How does a small helix hold on to a surface that is oily in the middle and charged at its edges? That is the problem posed by our target, a hemerythrin-like domain-containing protein from Methylomonas. Its helices display tyrosines, leucines and phenylalanines among glutamates and arginines, and a binder has to cover the nonpolar groups while leaving the charges either water or a partner.

Here is the target: MSEFIWQDDYKIGHATVDAQHRQLFDLANRIVEADSSETLTHLFALFYQHIRGHFEAEEQLMKHHGYPGYAQHVATHNQMLDRLNDISQTIYHRQWQPADIKVFVSQWVLVHILEEDKLLGEYLKNLPAEATSI

And here is our starting minibinder, 66 residues long: MSRYEPLRNLLIRMQISAALEKSGGSPEAIRIIRELLKDQTPEEIAEIVSGLSPEDAEFVRKYVLN

The two are predicted to dock like this:
Amino acid sequence: MSEFIWQDDYKIGHATVDAQHRQLFDLANRIVEADSSETLTHLFALFYQHIRGHFEAEEQLMKHHGYPGYAQHVATHNQMLDRLNDISQTIYHRQWQPADIKVFVSQWVLVHILEEDKLLGEYLKNLPAEATSI
Amino acid sequence: MSRYEPLRNLLIRMQISAALEKSGGSPEAIRIIRELLKDQTPEEIAEIVSGLSPEDAEFVRKYVLN
């Protein structure tokens, strides 16, 4: 059973970003189920690749549409990268605990998707239709 | 320096450490580590190696970077 269940009401209404969010939920479930430093290392390398691509895509989308929350959203992305670095250090040194992995995933990854990216989605919904074509 | 580079370097170090832990100094570990480093400049490789344990750094310098 997956610990984090994707729900349709988590969608922000942008197909590419929604697909990326769904992939991040899948990775989050695999990460919290991992039971070795080797598995966590593999999953965190994958997670980094998806997070980098996702942040870059979101920041371009925000910039393209003149999102007023751009600076704060980028600041949150940078805080998440700092937290990813901190938890990755514990994996590197074989000092990780399952509880800390779950806190990272739930508080720094999934809360961002459910709260801050949803605000972006609401902004995009209220734009004129021709402005949302990319 | 990209905001992503410190984390990317750490993840490469983690993968080097995991390969050496799993396979020791085998030809398989050497192949994996070479693949991880193939697209890095000498300066980037030096930065990555500087953050490895002394044992792993010595292995990489001696058997991978020759």

All the structures and binding outcomes here are computational estimates, and none has been measured.

The binder lays its first helix across the site, with R3 near the target's E59 at one end and E21 and K22 near the target's R94 and E38 at the other. Each variant is made from the best design so far, which we call the template, and is compared with it. Replacements are always in the binder.

## L7F

We begin with L7F. In the first helix, L7 rests against the target's Y48, L84 and N85. In the modelled complex, this variant binds far less favorably than the template. No reliable arrangement of the two proteins emerges, so we have no new contacts to inspect. A reasonable guess is that the rigid ring is too bulky for this space.

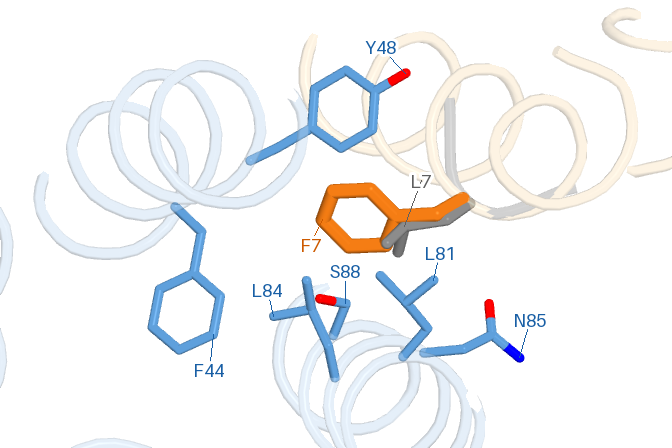
L7F, with the old side chain in gray, the new one in orange, and target residues including Y48, L84 and N85 in blue. The close-ups each come from a single predicted structure, whose polar contacts are dashed; the text goes by what most predictions agree on, which may be fewer bonds.

## Y4A+S53W

Here Y4A trims a tyrosine that lies against the target's Y48, R52 and L81, while S53W enlarges a loop residue that only grazes the target's Y92. With both, the binder is predicted to hold the target far less firmly. Its placement becomes uncertain. Losing the broad ring at position 4 is a plausible cause, though the tryptophan may contribute.

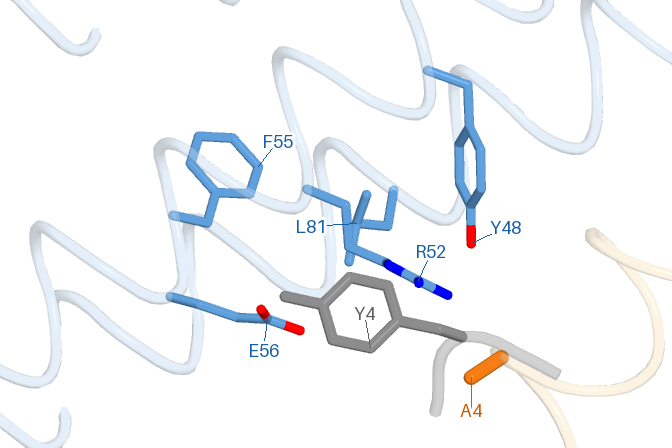
Y4A beside the target's Y48, R52 and L81.

## R3F+S17Y+G51V

These replacements touch both ends of the interface. On the target, R3 forms a salt bridge with E59, hydrogen-bonds to N78 and leans on L81; S17 touches Y92 and hydrogen-bonds to R94; and the G51 backbone hydrogen-bonds to Y92. If we apply all three, predicted binding falls sharply. No dependable complex results, and with several polar links at risk together, we cannot assign the blame.

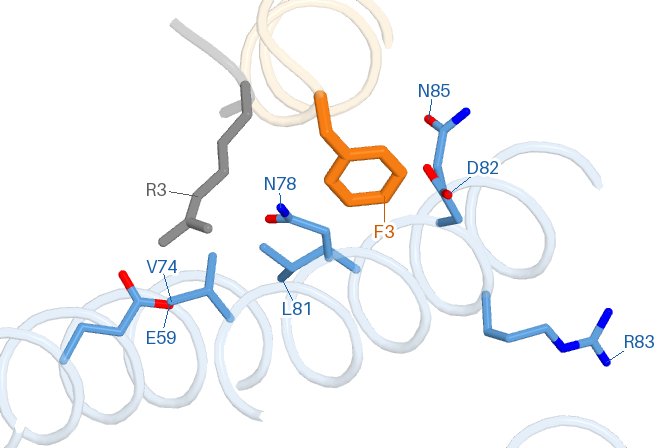
R3F with nearby target residues, including E59, N78 and L81.

## R3G+L10S

Now R3G removes the side chain that reaches the target's E59, N78 and L81, and L10S shortens one that covers the target's N85, S88, Q89 and Y92. Edited this way, the binder is expected to bind much more weakly. It finds no convincing position, perhaps because it gives up a charge pair and nonpolar cover at once.

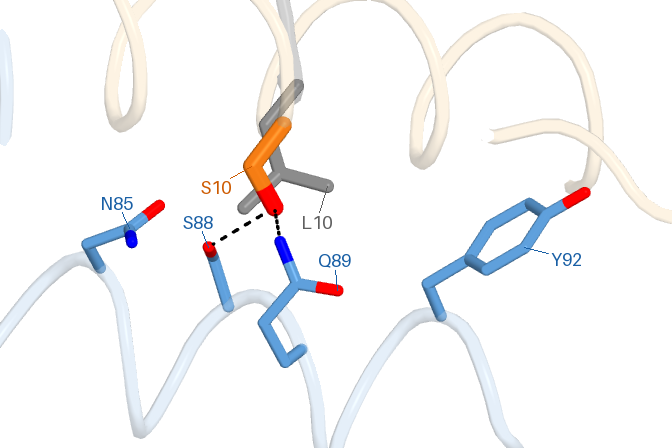
L10S facing the target's N85, S88, Q89 and Y92.

## R3G+L52Y

This variant again replaces the arginine paired with the target's E59, and adds L52Y at a loop leucine that brushes the target's Y92. Incorporating the pair greatly reduces predicted affinity. The binding geometry is unresolved. The recurring loss of R3 makes it a suspect, although each time it has had company.

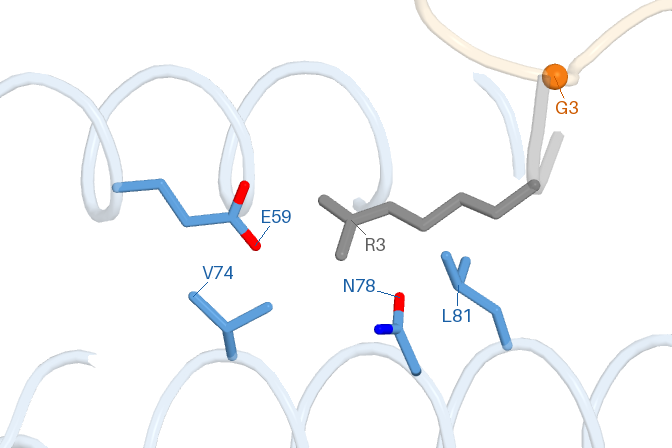
R3G near the target's E59, V74, N78 and L81.

## L7V+R13P+G51E

Next we change L7, which meets the target's Y48, L84 and N85, along with R13 and G51, which both contact the target's Y92. Assessed computationally, this binder falls far short of the template. We get no trustworthy structure. Proline lacks the backbone hydrogen that a helix needs, so R13P may distort the binding helix, but its effect is not isolated.

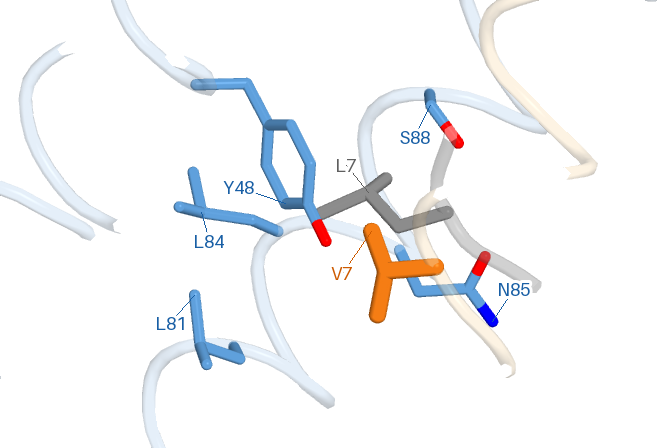
L7V among the target's Y48, L81, L84, N85 and S88.

## A18L

Consider A18L, toward the far end of the first helix, where alanine scarcely reaches the target's T41 and R94. In the modelled complex, the variant binds more favorably than the template.

The leucine settles against the target's E38, T41 and H42. It probably fills space that alanine leaves open, since even polar residues offer carbon surfaces to lean on. Two contacts disappear, between L10 and the target's N85 and between the G51 backbone and the target's Y92, apparently at an affordable cost. We carry A18L forward.

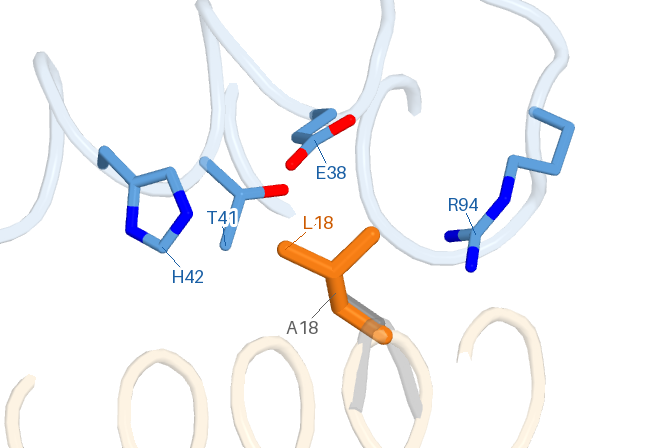
A18L with the target's E38, T41, H42 and R94.

## S17Y

Next door, S17Y replaces the serine that touches the target's Y92 and hydrogen-bonds to its R94. With this change alone, the computed hold on the target is much weaker. The tyrosine lies against both residues, but the hydrogen bond is gone. A small polar group seems to fit better here, though the contacts hardly explain so large a loss.

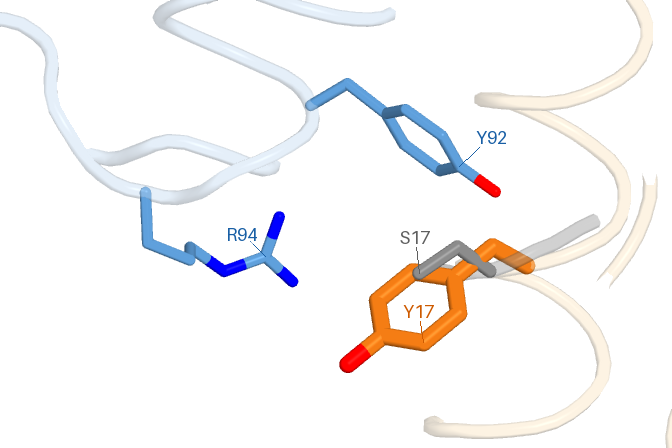
S17Y next to the target's Y92 and R94.

## L7V+R8L+S23G

All three replacements lie in the first helix. L7 and R8 both touch the target's Y48, with L7 also reaching its L84 and N85, while S23 has no lasting contact. Apply them together, and binding is expected to drop steeply. The binder cannot be placed with confidence. Altered packing around the target's Y48 could be responsible, as could a helix loosened by glycine.

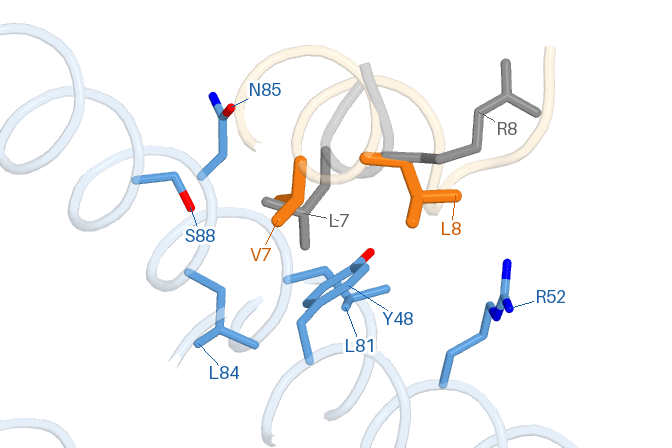
L7V and R8L near target residues including Y48, R52 and L84.

## L7V+E35D

Now L7V, at the same contact with the target's Y48, L84 and N85, comes with E35D, off the interface in the second helix. So edited, the binder is predicted to bind more strongly, and both replacements join the template.

Valine keeps the leucine's partners, and D35 makes no steady contact. Meanwhile L10 regains the target's N85 and L11 reaches its A45, although R8 comes close to the like-charged target R52. The shorter side chain may let the helix seat more closely, but we cannot exclude a role for E35D. Evidently valine can be accommodated here, which points suspicion toward its earlier companions.

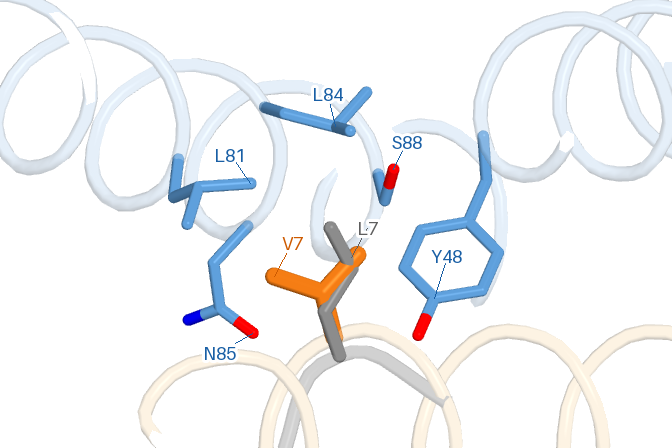
L7V opposite the target's Y48, L81, L84, N85 and S88.

## S2E+Y4F+V7L

This variant puts a negative charge at S2, which skims the target's R52; removes the hydroxyl of Y4, beside the target's Y48, R52 and L81; and restores leucine where V7 meets the target's Y48, L84 and N85. Incorporating these changes cuts computed affinity severely. No clear binding mode remains, so the cause is open. Two of the replacements look conservative, but that does not clear them.

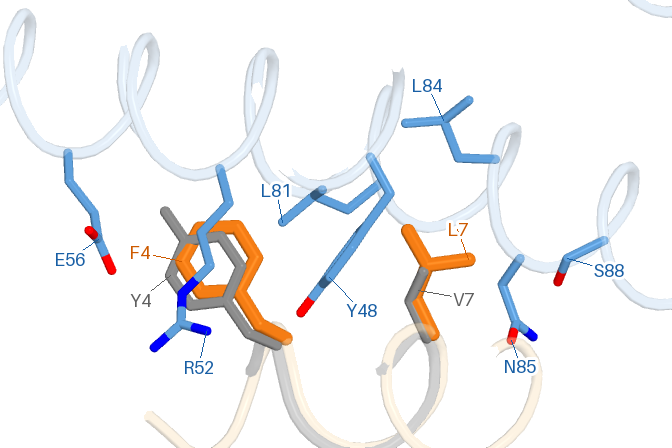
Y4F and V7L with target residues including Y48, R52, L81 and L84.

## Y4W+M14K+E21G

Here we span the helix. On the target, Y4 meets Y48, R52 and L81; M14 nestles among T41, S88, I91 and Y92; and E21 pairs with R94. In the prediction, the variant badly underperforms the template. Without a credible complex, we can only name candidates: a larger ring, a charge in a largely nonpolar niche, and a deleted salt bridge.

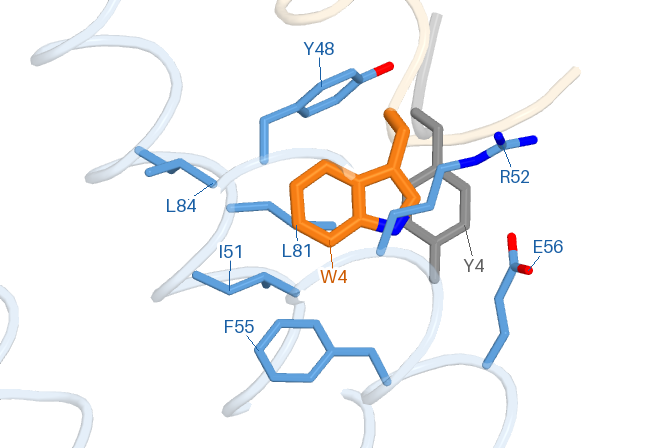
Y4W amid target residues including Y48, R52, F55 and L81.

## P42K

P42K sits in the third helix, where the proline has no regular partner on the target. In the modelled complex, the variant binds about as favorably as the template. The lysine also stays clear of the target, which probably explains the indifference, although R13 loses its contact with the target's Y92. We keep the existing template.

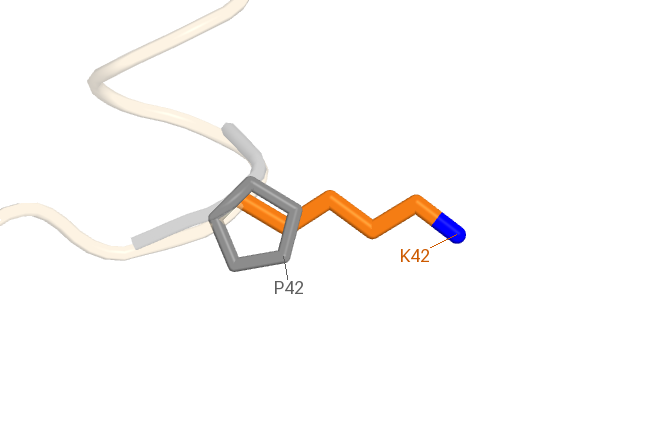
P42K, with no target residue close enough to be drawn.

## Y4D

Y4D exchanges the ring lying against the target's Y48, R52 and L81 for a short acid. With it, the binder is expected to grip far less firmly. No well-defined complex is found. You might hope for a salt bridge to the target's R52, but aspartate covers little surface and is costly to remove from water. This single replacement suggests that the tyrosine itself matters.

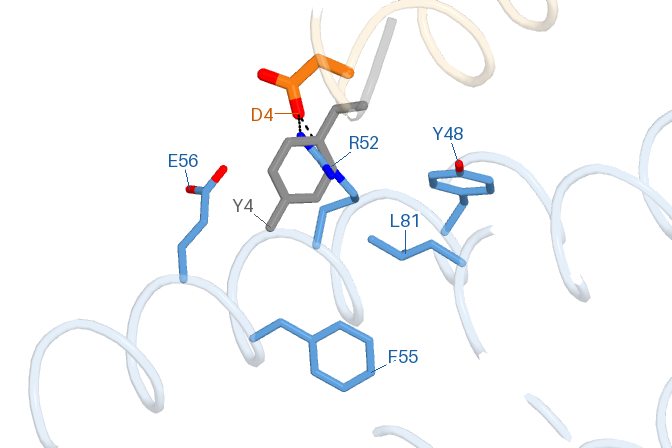
Y4D facing the target's Y48, R52, F55, E56 and L81.

## R13E+E21R

Now we reverse two charges, at R13, which leans on the target's Y92, and at E21, the partner of the target's R94. If both are applied, predicted binding goes down.

The binder also docks differently. E13 just grazes the target's Y48, while R21 forms a salt bridge with the target's E59, hydrogen-bonds to its N78 and lies against N78 and L81. Notice that these are the partners of R3 in the template. Repulsion from the target's R94 may discourage the original arrangement, while this other patch seems to welcome arginine.

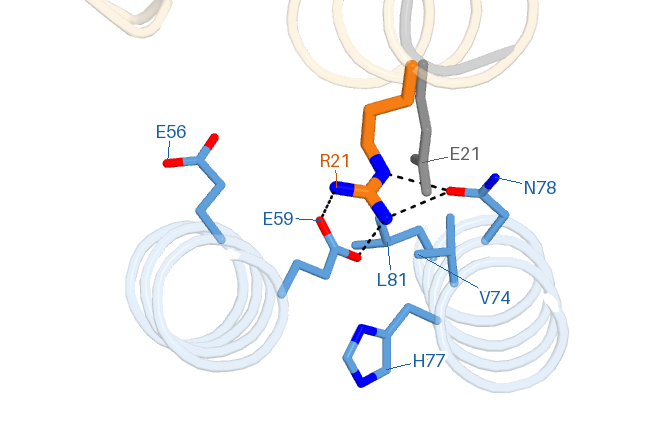
E21R near the target's E59, N78 and L81, with the old binder laid onto the new pose.

## R8V+L10I+R13K

These replacements line the first helix. R8 touches the target's Y48 but sits near its positive R52; L10 covers the target's N85, S88, Q89 and Y92; and R13 also meets that Y92. With these edits, the binder is predicted to bind more strongly, and we carry all three forward.

V8 still touches the target's Y48, I10 keeps the leucine's partners except N85, and K13 stays on the target's Y92. The hydrogen bond from S17 to the target's R94, which had lapsed, returns. Relief of charge repulsion at position 8 is an attractive explanation, but no variant tests it alone.

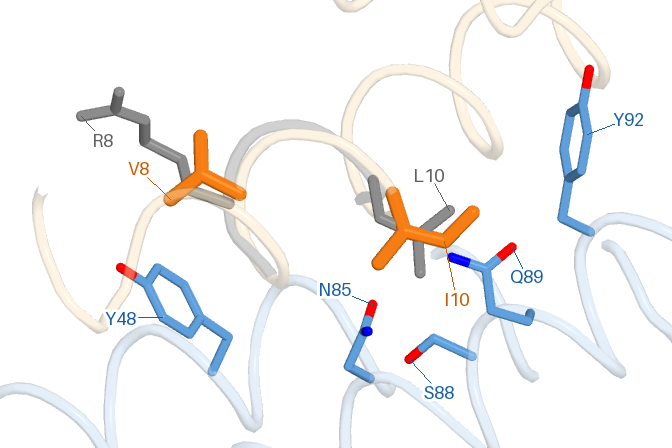
L10I and R8V with the target's Y48, N85, S88, Q89 and Y92.

## R3M

R3M puts a long, neutral side chain in place of the arginine that engages the target's E59, N78 and L81. Incorporating it lowers predicted affinity drastically, and the binder has no settled position. Methionine offers nonpolar surface but cannot reproduce the salt bridge or donate the hydrogen bond, so we infer that arginine's charged tip is important.

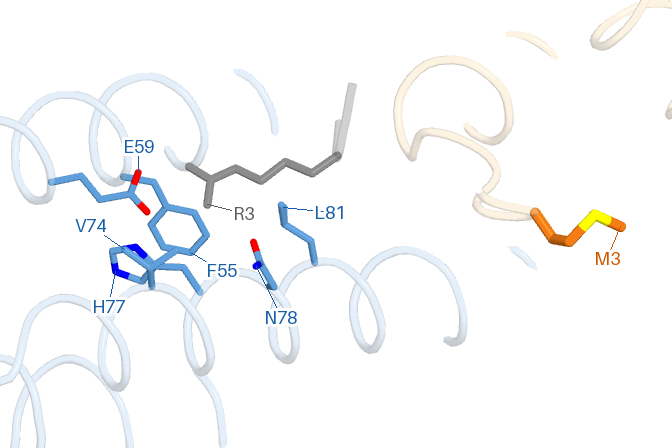
R3M near the target's E59, N78 and L81, with the variant laid onto the earlier design's pose.

## S23G+K38A+Q40K

These replacements fall in the first helix, the second helix and a loop, respectively, and none of the old residues consistently touches the target. Assessed computationally, the binder underperforms the template. The new residues make no steady contacts either, so the interface does not explain the loss. A less stable binder fold is one possibility.

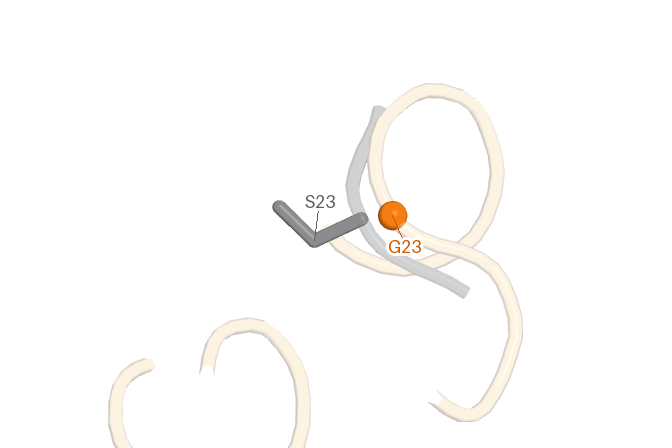
S23G, with no target residue near enough to show.

## What this target asks of a binder

The best design overall carries L7V+R8V+L10I+R13K+A18L+E35D. It is predicted to bind far better than the starting design, and its interface is modelled with confidence.

Its sequence is: MSRYEPVVNILIKMQISLALEKSGGSPEAIRIIRDLLKDQTPEEIAEIVSGLSPEDAEFVRKYVLN

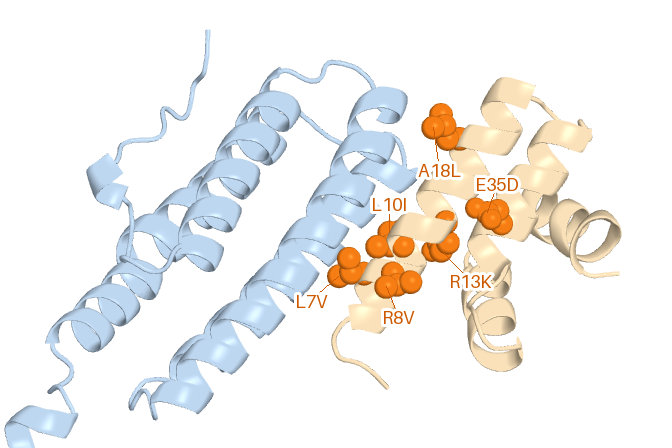
The whole final complex, with the target in pale blue, the binder in pale orange, and side chains that differ from the start as orange spheres.

The predictions favor a helix with a nonpolar face and complementary charges at both ends. At one end, they favor arginine at binder position 3, for the target's E59 and N78, and tyrosine at 4, against its Y48, R52 and L81. Single replacements support both choices.

Along the middle, the favored binder has compact valines at 7 and 8 beside the target's Y48, L11 against its F44 and Y48, and I10, K13 and M14 around its Y92. These choices rest mostly on contacts and combined replacements, so they are individually less certain. At the far end, the predictions favor a small hydrogen-bonding serine at 17 and a leucine at 18 that reaches the target's E38, T41 and H42, with binder E21 and K22 retained opposite the target's R94 and E38.

They disfavor a neutral residue at 3, an acid at 4, phenylalanine at 7 and tyrosine at 17. More tentatively, they warn against proline within the binding helix, a charge at 14, reversed charges at 13 and 21, and a positive residue at 8 beside the target's R52.